Reading a computed binder run: antibody variants against DNA topoisomerase IV

The target is DNA topoisomerase IV from Hyphomicrobiales, shown here as a short chain that may be only one domain of the protein: MTALVTESRFDNPDRAYNAIIDAHRDLDDAASAYFNAKLVLILANHIGDQTVLEQALQLAASDSE
The starting binder is an antibody Fv, with its heavy chain (HC) and light chain (LC) given in turn: VH: QVQLVQSGAEVKKPGSSVKVSCKASGGTISRSPVSWVRQAPGQGLEWMGWIFQKLGIINYAQKFQGRVIITADESSNTAYMELNSLKSEDTAVYYCAKEEEASNLLQSVLQGLRLEIWGQGTMVTVSS VL: DIVLTQTPLSLPVSLGDQASISCRSSQSLSNILGKDDFHWYLQKPGQSPKLLIYKVSNRYSGVPDRFSGSGSGTDFTLKISRVEAEDLGVYFCSQVGKGPTITFGAGTKLELK

Here is the predicted structure of the unmutated complex.
């Protein structure tokens, strides 16, 4: 059983983070919402682990607790 | 097979509103986008917007932003399009259309927007 | 904003003719996973539009093999190898843009001479 990893796994985390931000550059609110929903589904499928997904959802639902 | 059945024709006065319904059978309304497309007499097709209820997202064409309200009710398996402040130029046949349901949400978002299933159309006549 | 320009707007034919309809997009929408999000619809007189070709070249269920689609980037073509009476009507090209949004061409009326 795997657990959610919250430590950085990228060589350059700022580059990865900025790529995601930049992908939203020309999107209005509805388009951005759809883009994010699509991206989340693509990444969740690639991870392919129900336990990790549920842990990620719990963390995302909390406000920096 | 999925079928879309729309509400009947309506005659409206300028300045009023119309709400057209689109009921799905043989599939669900909520698990893929439902688009609204209109066609004025003798004219081409004009996309108005879509709703993807399972994702909670509604996208309106810019031309209709502020005048169109698209909703869906999962319990009745019905989508709705309401157009406000009607003008004579809004006289058209209004269609709902959607894609065949994919096996899951991921496949729905990956297959893209294509209008595989169309309702029969609802004629809305706006006359003074 | 994407603009689709269909040519011709009216295409008179005799039954048995070959027919070719062009659609040009103001922007290229190719993606990493394959073909453009570009489709063709047919609206026969008095009917709702129907999907004919999806993602450039794939015939939708029940569409005869005399219909073929091709193209990439900004230039797309629908061909009918032998026009039959049931093929008459208005053909619309369509492209999916960011948002996603849907754009239609103005239509090409395939009609008897």
């Amino acid at each position: 059983m795997t657990a959610l990893v919250t430590e950085s796994r990228f060589d350059n985390p700022d580059r990865a983070y900025n790529a995601i931000i930049d992908a939203h550059r020309d999107l209005d609110d509805a388009a951005s919402a759809y883009f994010n929903a699509k991206l989340v589904l693509i990444l969740a499928n690639h991870i392919g682990d129900q336990t990790v997904l549920e842990q990620a959802l719990q963390l995302a639902a909390s406000d920096s607790e | 097979q999925v079928q879309l059945v729309q509400s009947g024709a309506e005659v409206k006065k300028p300045g009023s509103s119309v709400k057209v319904s689109c009921k799905a059978s043989g599939g669900t309304i909520s698990r893929s986008p439902v688009s609204w497309v209109r066609q004025a007499p003798g004219q081409g097709l004009e996309w108005m917007g879509w709703i993807f209820q399972k994702l909670g997202i509604i996208n309106y064409a810019q031309k209709f932003q502020g005048r169109v309200i698209i909703t869906a009710d999962e319990s009745s398996n019905t989508a709705y399009m309401e157009l406000n402040s009607l003008k004579s130029e809004d006289t058209a046949v209004y269609y709902c259309a959607k894609e065949e349901e994919a096996s899951n949400l991921l496949q729905s978002v990956l297959q893209g927007l294509r209008l595989e299933i169309w309702g029969q159309g609802t004629m809305v006549t706006v006359s003074s | 904003d994407i603009v689709l320009t269909q040519t011709p707007l009216s295409l008179p034919v005799s039954l048995g003719d070959q027919a070719s309809i062009s659609c040009r997009s103001s922007q290229s929408l190719s993606n990493i996973l394959g073909k453009d999000d570009f489709h063709w619809y047919l609206q026969k007189p008095g009917q709702s539009p129907k999907l004919l070709i999806y993602k450039v070249s794939n015939r939708y269920s029940g569409v005869p093999d005399r219909f073929s689609g091709s193209g990439s980037g900004t230039d797309f073509t629908l061909k009918i190898s032998r026009v039959e009476a049931e093929d008459l009507g208005v053909y619309f090209c369509s492209q999916v843009g960011k948002g996603p949004t849907i754009t239609f061409g103005a239509g090409t009326k395939l009609e008897l001479k």

The site on the target is mostly helical and mostly nonpolar. Y34 stands at its center, with A30, A33 and A37 close by, K38, L41, I42 and N45 further along, and L27 in a neighboring loop. In the starting model, the CDR-H2 residues W50, F52, L55 and I57 of the HC all met target Y34, while L105, L106, V109 and L110 of CDR-H3 covered the stretch from K38 to N45. From CDR-L3 of the LC, K98 rested on target L27 and P100 on Y34. Residues are numbered sequentially along each chain, not by an antibody scheme. Structures and binding outcomes alike were computed from predicted interfaces; nothing here has been measured. Each variant was compared with the template, meaning the best design up to that point.

The first variant paired HC L110I in CDR-H3 with LC P100L in CDR-L3. Relative to the template, the two swaps were likely to be strongly detrimental to binding the target, and the template stayed as it was. HC L110 had sat against target I42, and LC P100 against Y34. The model gave no trustworthy placement for either new side chain. Both swaps keep the surface nonpolar, so loss of hydrophobic character does not explain the result.

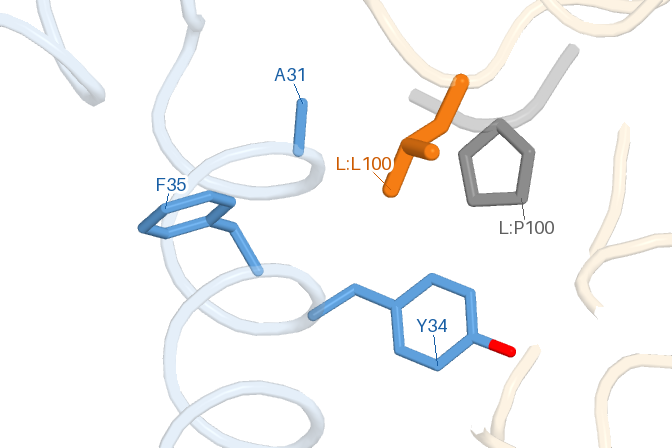
Close-up of LC P100L, with the old side chain in gray, the new one in orange and target residues A31, Y34 and F35 in blue. Each close-up shows one of several predicted models, with close polar atoms joined by dashes; the discussion ignores those that don't recur across predictions.

Next came HC L55R with HC I58L, both in CDR-H2. Carrying them, the complex with the target appeared far less stable than the template in the prediction, and neither was kept. L55 had covered target Y34 and A37, while I58 only grazed A30. The new contacts could not be read with any confidence. A plausible reason is that arginine brought a positive charge to a spot where leucine had been resting on nonpolar surface.

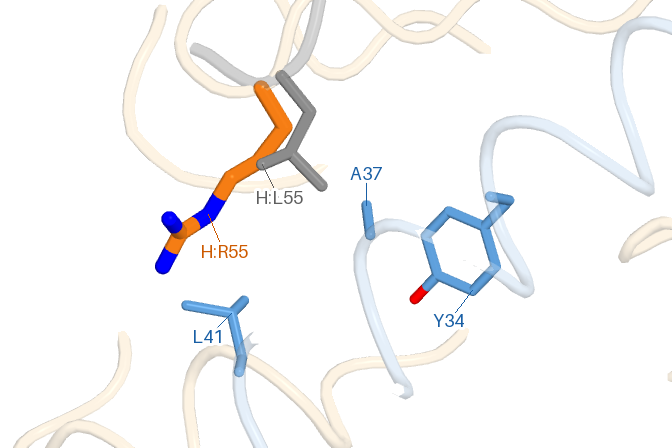
Close-up of HC L55R, laid onto the earlier design's pose, with target residues Y34, A37 and L41.

The following variant shortened two CDR-H3 leucines, HC L105V and HC L110V. Predicted binding affinity following these swaps turned out lower, so the template was retained. L105 had packed against target L41 and L110 against I42; the modelled positions of the two valines were too uncertain to interpret. Valine is smaller than leucine, and may simply have covered less of the target's nonpolar surface.

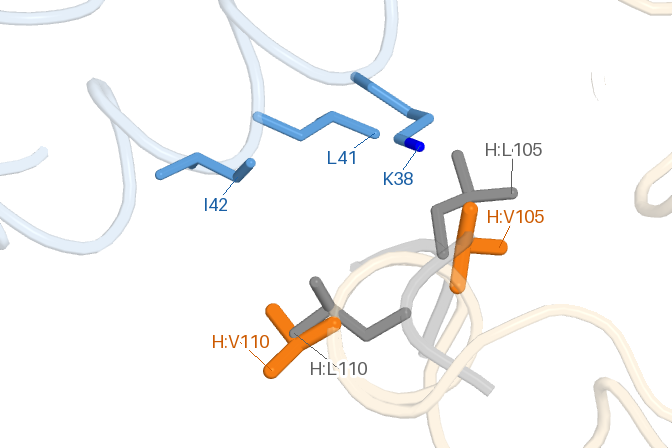
Close-up of HC L105V and HC L110V, with target residues K38, L41 and I42.

HC F52M in CDR-H2 was then combined with HC L110E in CDR-H3. This variant was predicted to bind the target less avidly than the template, and was set aside. F52 had lain against target Y34, and M52 made only a faint contact there. E110 gave up the leucine's place on I42 and found no lasting partner. HC L105 gained A44 and N45, and HC V109 gained I42, but HC L55 lost Y34, N59 lost A30 and L106 lost L41. Glutamate's charge probably suited the nonpolar I42 poorly, though the share of each swap is unknown.

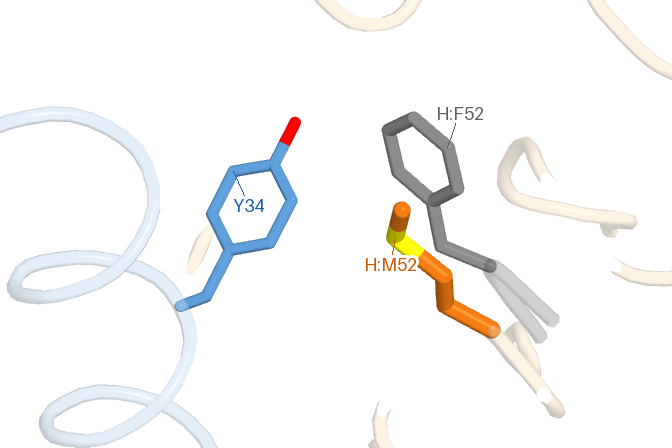
Close-up of HC F52M, with target residue Y34.

Another variant joined HC E99Q in CDR-H3 to LC T101K in CDR-L3. Relative to the template, the pair was likely to be beneficial for binding the target, and both swaps were carried forward. HC position 99 had no steady contact with the target before or after. LC T101 had none either, but K101 came lightly against target D28. Attraction between lysine and the acidic D28 may have helped, although the contact was slight and the two swaps were not separated.

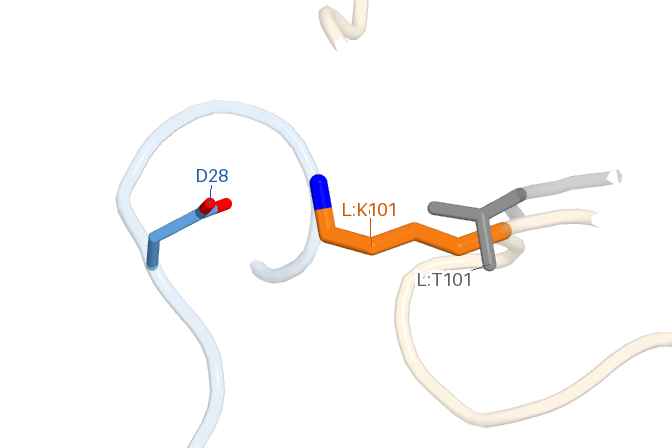
Close-up of LC T101K, with target residue D28.

On this new template, two CDR-H3 side chains were cut back with HC V109T and HC L110G. Carrying them, the complex appeared much less stable than the template in the prediction, and both were dropped. V109 had touched target Y34, K38 and L41; T109 held only L41. G110 no longer met I42, and HC L55 lost Y34 and A37 as well. The likely cause is the loss of nonpolar side chain, since threonine is more polar than valine and glycine has no side chain to offer.

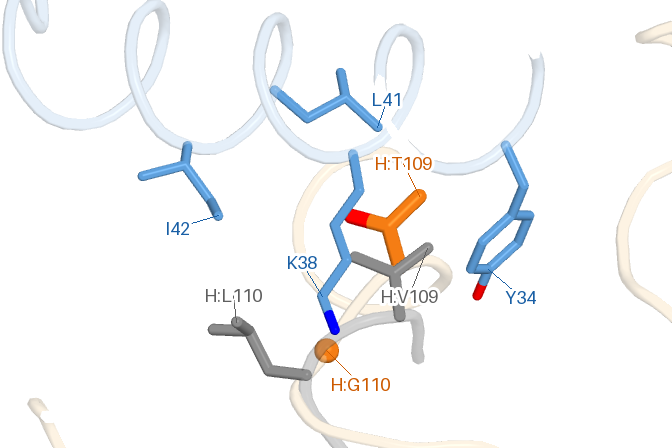
Close-up of HC V109T and HC L110G, with target residues Y34, K38, L41 and I42.

Attention moved to CDR-L3 with LC G99N and LC P100V. Following these swaps, predicted binding affinity turned out higher, and both joined the template. G99 had only brushed target A30, A31 and Y34. The N99 side chain formed a hydrogen bond to the backbone of D28 and packed against D28 and A31. V100 kept the proline's contact with Y34 and added A31. The gain plausibly came from giving this loop side chains that could engage the target, with no way to say which swap mattered more.

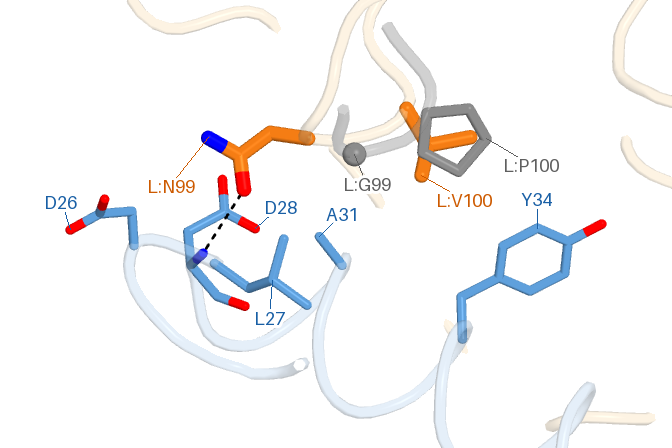
Close-up of LC G99N and LC P100V, with target residues D26, L27, D28, A31 and Y34.

Two CDR-H2 swaps followed, HC F52G and HC I58K. The variant was predicted to bind the target far less avidly than the template, which stood unchanged. F52 had packed on target Y34, and G52 touched nothing steadily. K58 grazed A30 just as I58 had, while HC V109 lost its hold on Y34. Removing the aromatic side chain at 52 probably exposed part of Y34, though I58K may have contributed.

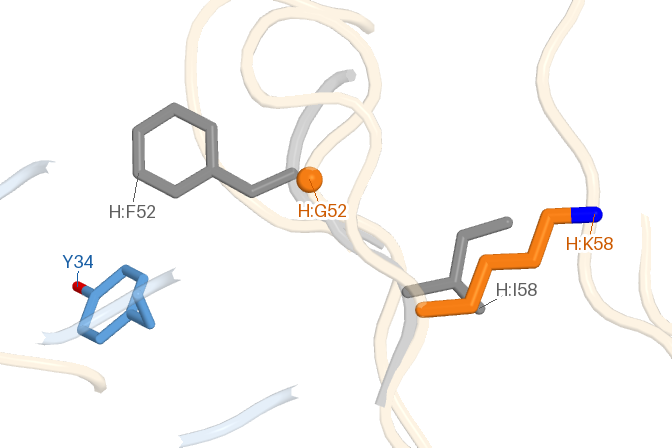
Close-up of HC F52G and HC I58K, with target residue Y34.

A four-part variant carried HC L55A, HC L105F, HC V109M and LC N99D. Relative to the template, the set was likely to be severely detrimental to binding the target, and none of it was kept. A55 lost target Y34 and A37. F105 still met L41, and M109 kept Y34, K38 and L41 while adding A37. LC D99 lost the hydrogen bond to D28 and only skimmed L27 and A31. An acid placed near the target's own D28 may have been repelled, but the four effects cannot be untangled.

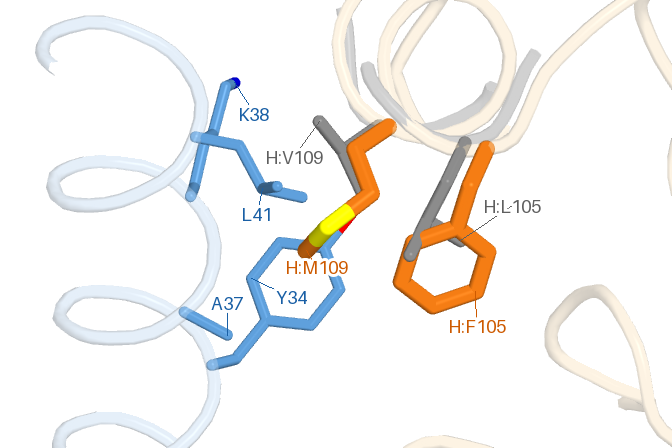
Close-up of HC V109M and HC L105F, with target residues Y34, A37, K38 and L41.

HC F52L was tried together with HC V109A. Carrying both, the complex appeared less stable than the template in the prediction, and the swaps were discarded. L52 still packed on target Y34, as F52 had. A109 kept K38 but lost Y34 and L41, and HC L55 let go of Y34 and A37. Alanine is smaller than valine, which may account for the thinner contact around 109.

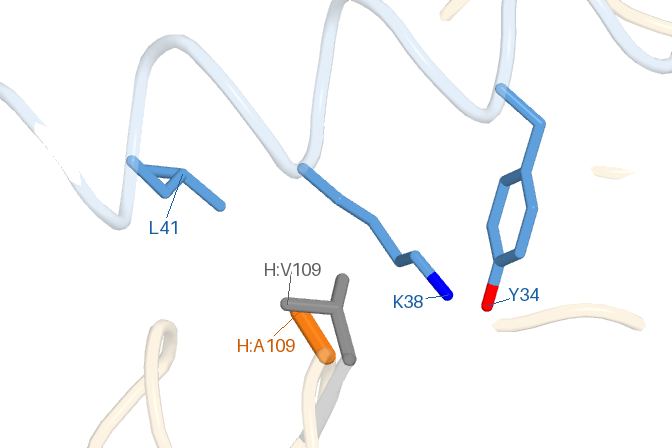
Close-up of HC V109A, with target residues Y34, K38 and L41.

Back in CDR-L3, LC N99T was paired with LC V100P, the latter restoring the starting residue. Following these swaps, predicted binding affinity turned out lower, and N99 and V100 stayed. T99 packed on target L27 and A31 but lost D28, including the hydrogen bond. P100 kept Y34 and lost A31. LC K101 also lost a salt bridge it had been making with D28. Weaker engagement of the charged D28 is a reasonable explanation.

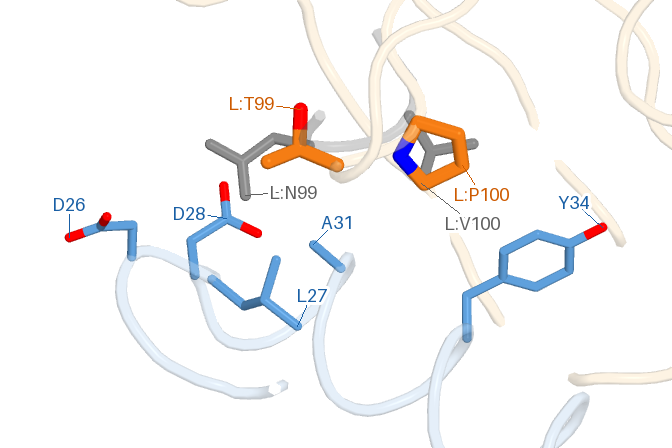
Close-up of LC N99T and LC V100P, with target residues D26, L27, D28, A31 and Y34.

Next, aromatic rings replaced two CDR-H3 leucines, in HC L105F and HC L106F. This variant was predicted to bind the target less avidly than the template, so both leucines remained. F105 held target L41 as before. F106 kept L41 and N45 but lost I42, and HC V109 lost Y34. The bulkier rings may have fitted this surface less well than leucine.

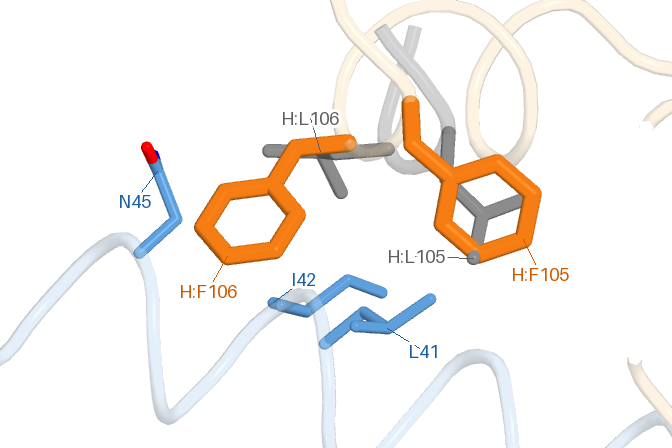
Close-up of HC L106F and HC L105F, with target residues L41, I42 and N45.

HC E116D in CDR-H3 accompanied LC K101T, which reversed an earlier swap. Relative to the template, the pair was likely to be detrimental to binding the target, and K101 was retained. HC position 116 had no steady target contact with either acid. LC K101 had formed a salt bridge with target D28, and T101 formed nothing in its place. Losing that charge pairing is the likeliest reason, without excluding an effect from E116D.

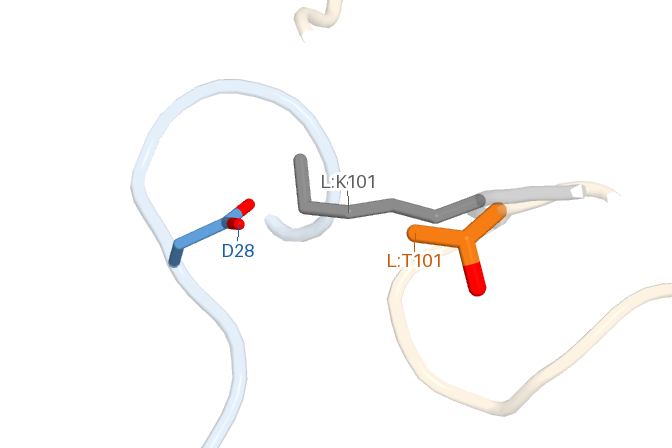
Close-up of LC K101T, with target residue D28.

Four swaps then came together: HC I58T, HC V109L, LC N99T and LC K101P. Carrying them, the complex appeared far less stable than the template in the prediction, and all were rejected. T58 grazed target A30 like I58, and L109 kept all of V109's contacts with Y34, K38 and L41. LC T99 moved to L27 and lost D28, while P101 lost the salt bridge. HC F52 and L55 also came away from Y34, and L55 from A37. Proline cannot replace lysine's charge, which may explain part of the drop.

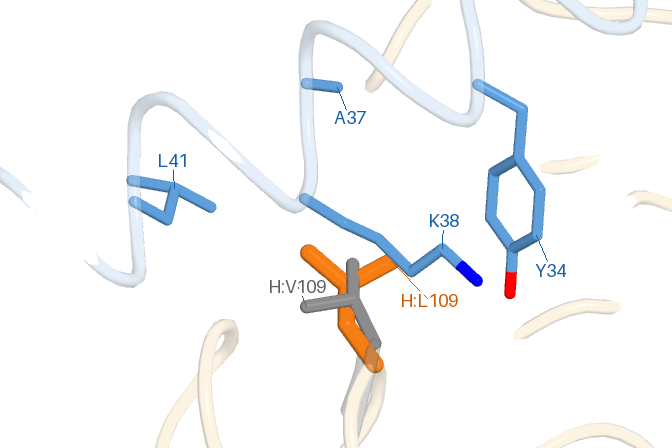
Close-up of HC V109L, with target residues Y34, A37, K38 and L41.

The next variant combined HC L105S with LC N99H. Following these swaps, predicted binding affinity turned out much lower, and the template held. S105 lost target L41. H99 packed on L27 but gave up A31 and D28, with its hydrogen bond. HC L55 and V109 both lost Y34. Serine is small and polar, so it was probably a poor substitute for leucine against L41, though the histidine may share the blame.

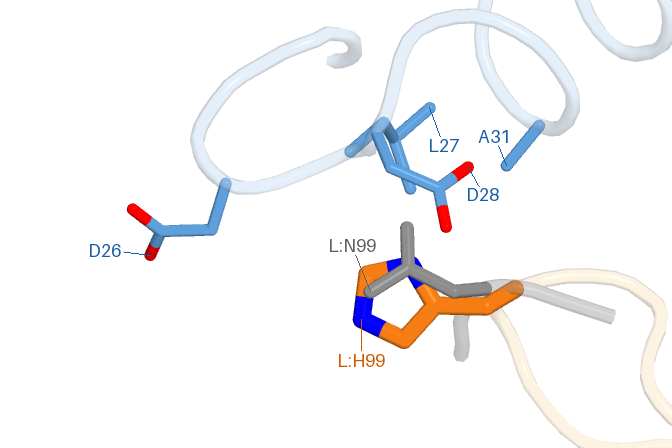
Close-up of LC N99H, with target residues D26, L27, D28 and A31.

One more variant brought together HC W50V and HC K54V in CDR-H2, HC S108A in CDR-H3 and LC K98R in CDR-L3. It was predicted to bind the target more avidly than the template, and all four swaps were adopted. The contacts do not plainly show why. V50 lost W50's packing on target Y34, and HC 54 and 108 had no steady contact before or after. K98 had held the backbone of R25, a salt bridge with D26, and L27. R98 kept L27 and bonded instead to the backbone of A23. Elsewhere, I57 lost A30, V109 lost Y34, and LC N99 lost its hydrogen bond to D28.

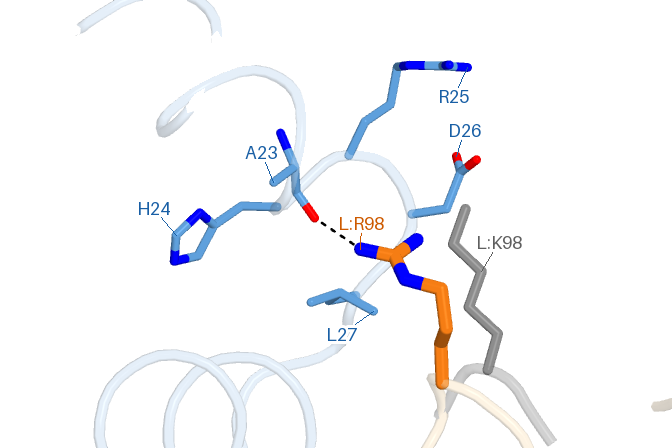
Close-up of LC K98R, with target residues A23, H24, R25, D26 and L27.

That variant ended as the overall best, predicted to be far better than the start. It carries HC W50V, K54V, E99Q and S108A, and LC K98R, G99N, P100V and T101K: VH: QVQLVQSGAEVKKPGSSVKVSCKASGGTISRSPVSWVRQAPGQGLEWMGVIFQVLGIINYAQKFQGRVIITADESSNTAYMELNSLKSEDTAVYYCAKQEEASNLLQAVLQGLRLEIWGQGTMVTVSS VL: DIVLTQTPLSLPVSLGDQASISCRSSQSLSNILGKDDFHWYLQKPGQSPKLLIYKVSNRYSGVPDRFSGSGSGTDFTLKISRVEAEDLGVYFCSQVGRNVKITFGAGTKLELK

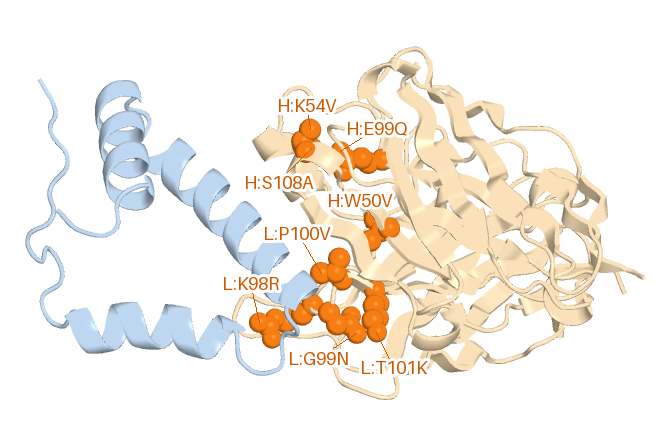
The whole final complex, with the target in pale blue, the binder in pale orange, and the side chains that differ from the start as orange spheres.

Taken together, the predictions favor a nonpolar heavy-chain surface against this target. At HC 52, phenylalanine on Y34 outlasted methionine, leucine and glycine. Leucine at HC 55 outlasted arginine and alanine. In CDR-H3, leucine at 105, 106 and 110 and valine at 109 survived every replacement tried, including conservative ones, so matching hydrophobicity alone is no guarantee. Charge at 55 or 110, and glycine at 52 or 110, are best avoided. All these swaps were tested in company, so each preference is provisional. HC 50 is different: losing tryptophan there was compatible with a predicted gain.

On the light chain, the predictions favor a positive side chain at 98, asparagine at 99, a compact nonpolar residue such as valine at 100, and lysine at 101, near the acidic D28. Aspartate, threonine and histidine at 99 all appeared in weaker variants, as did threonine and proline at 101. Neither the N99 hydrogen bond nor the K101 salt bridge is among the final model's main contacts, so those two preferences rest on the earlier comparisons and deserve the most caution.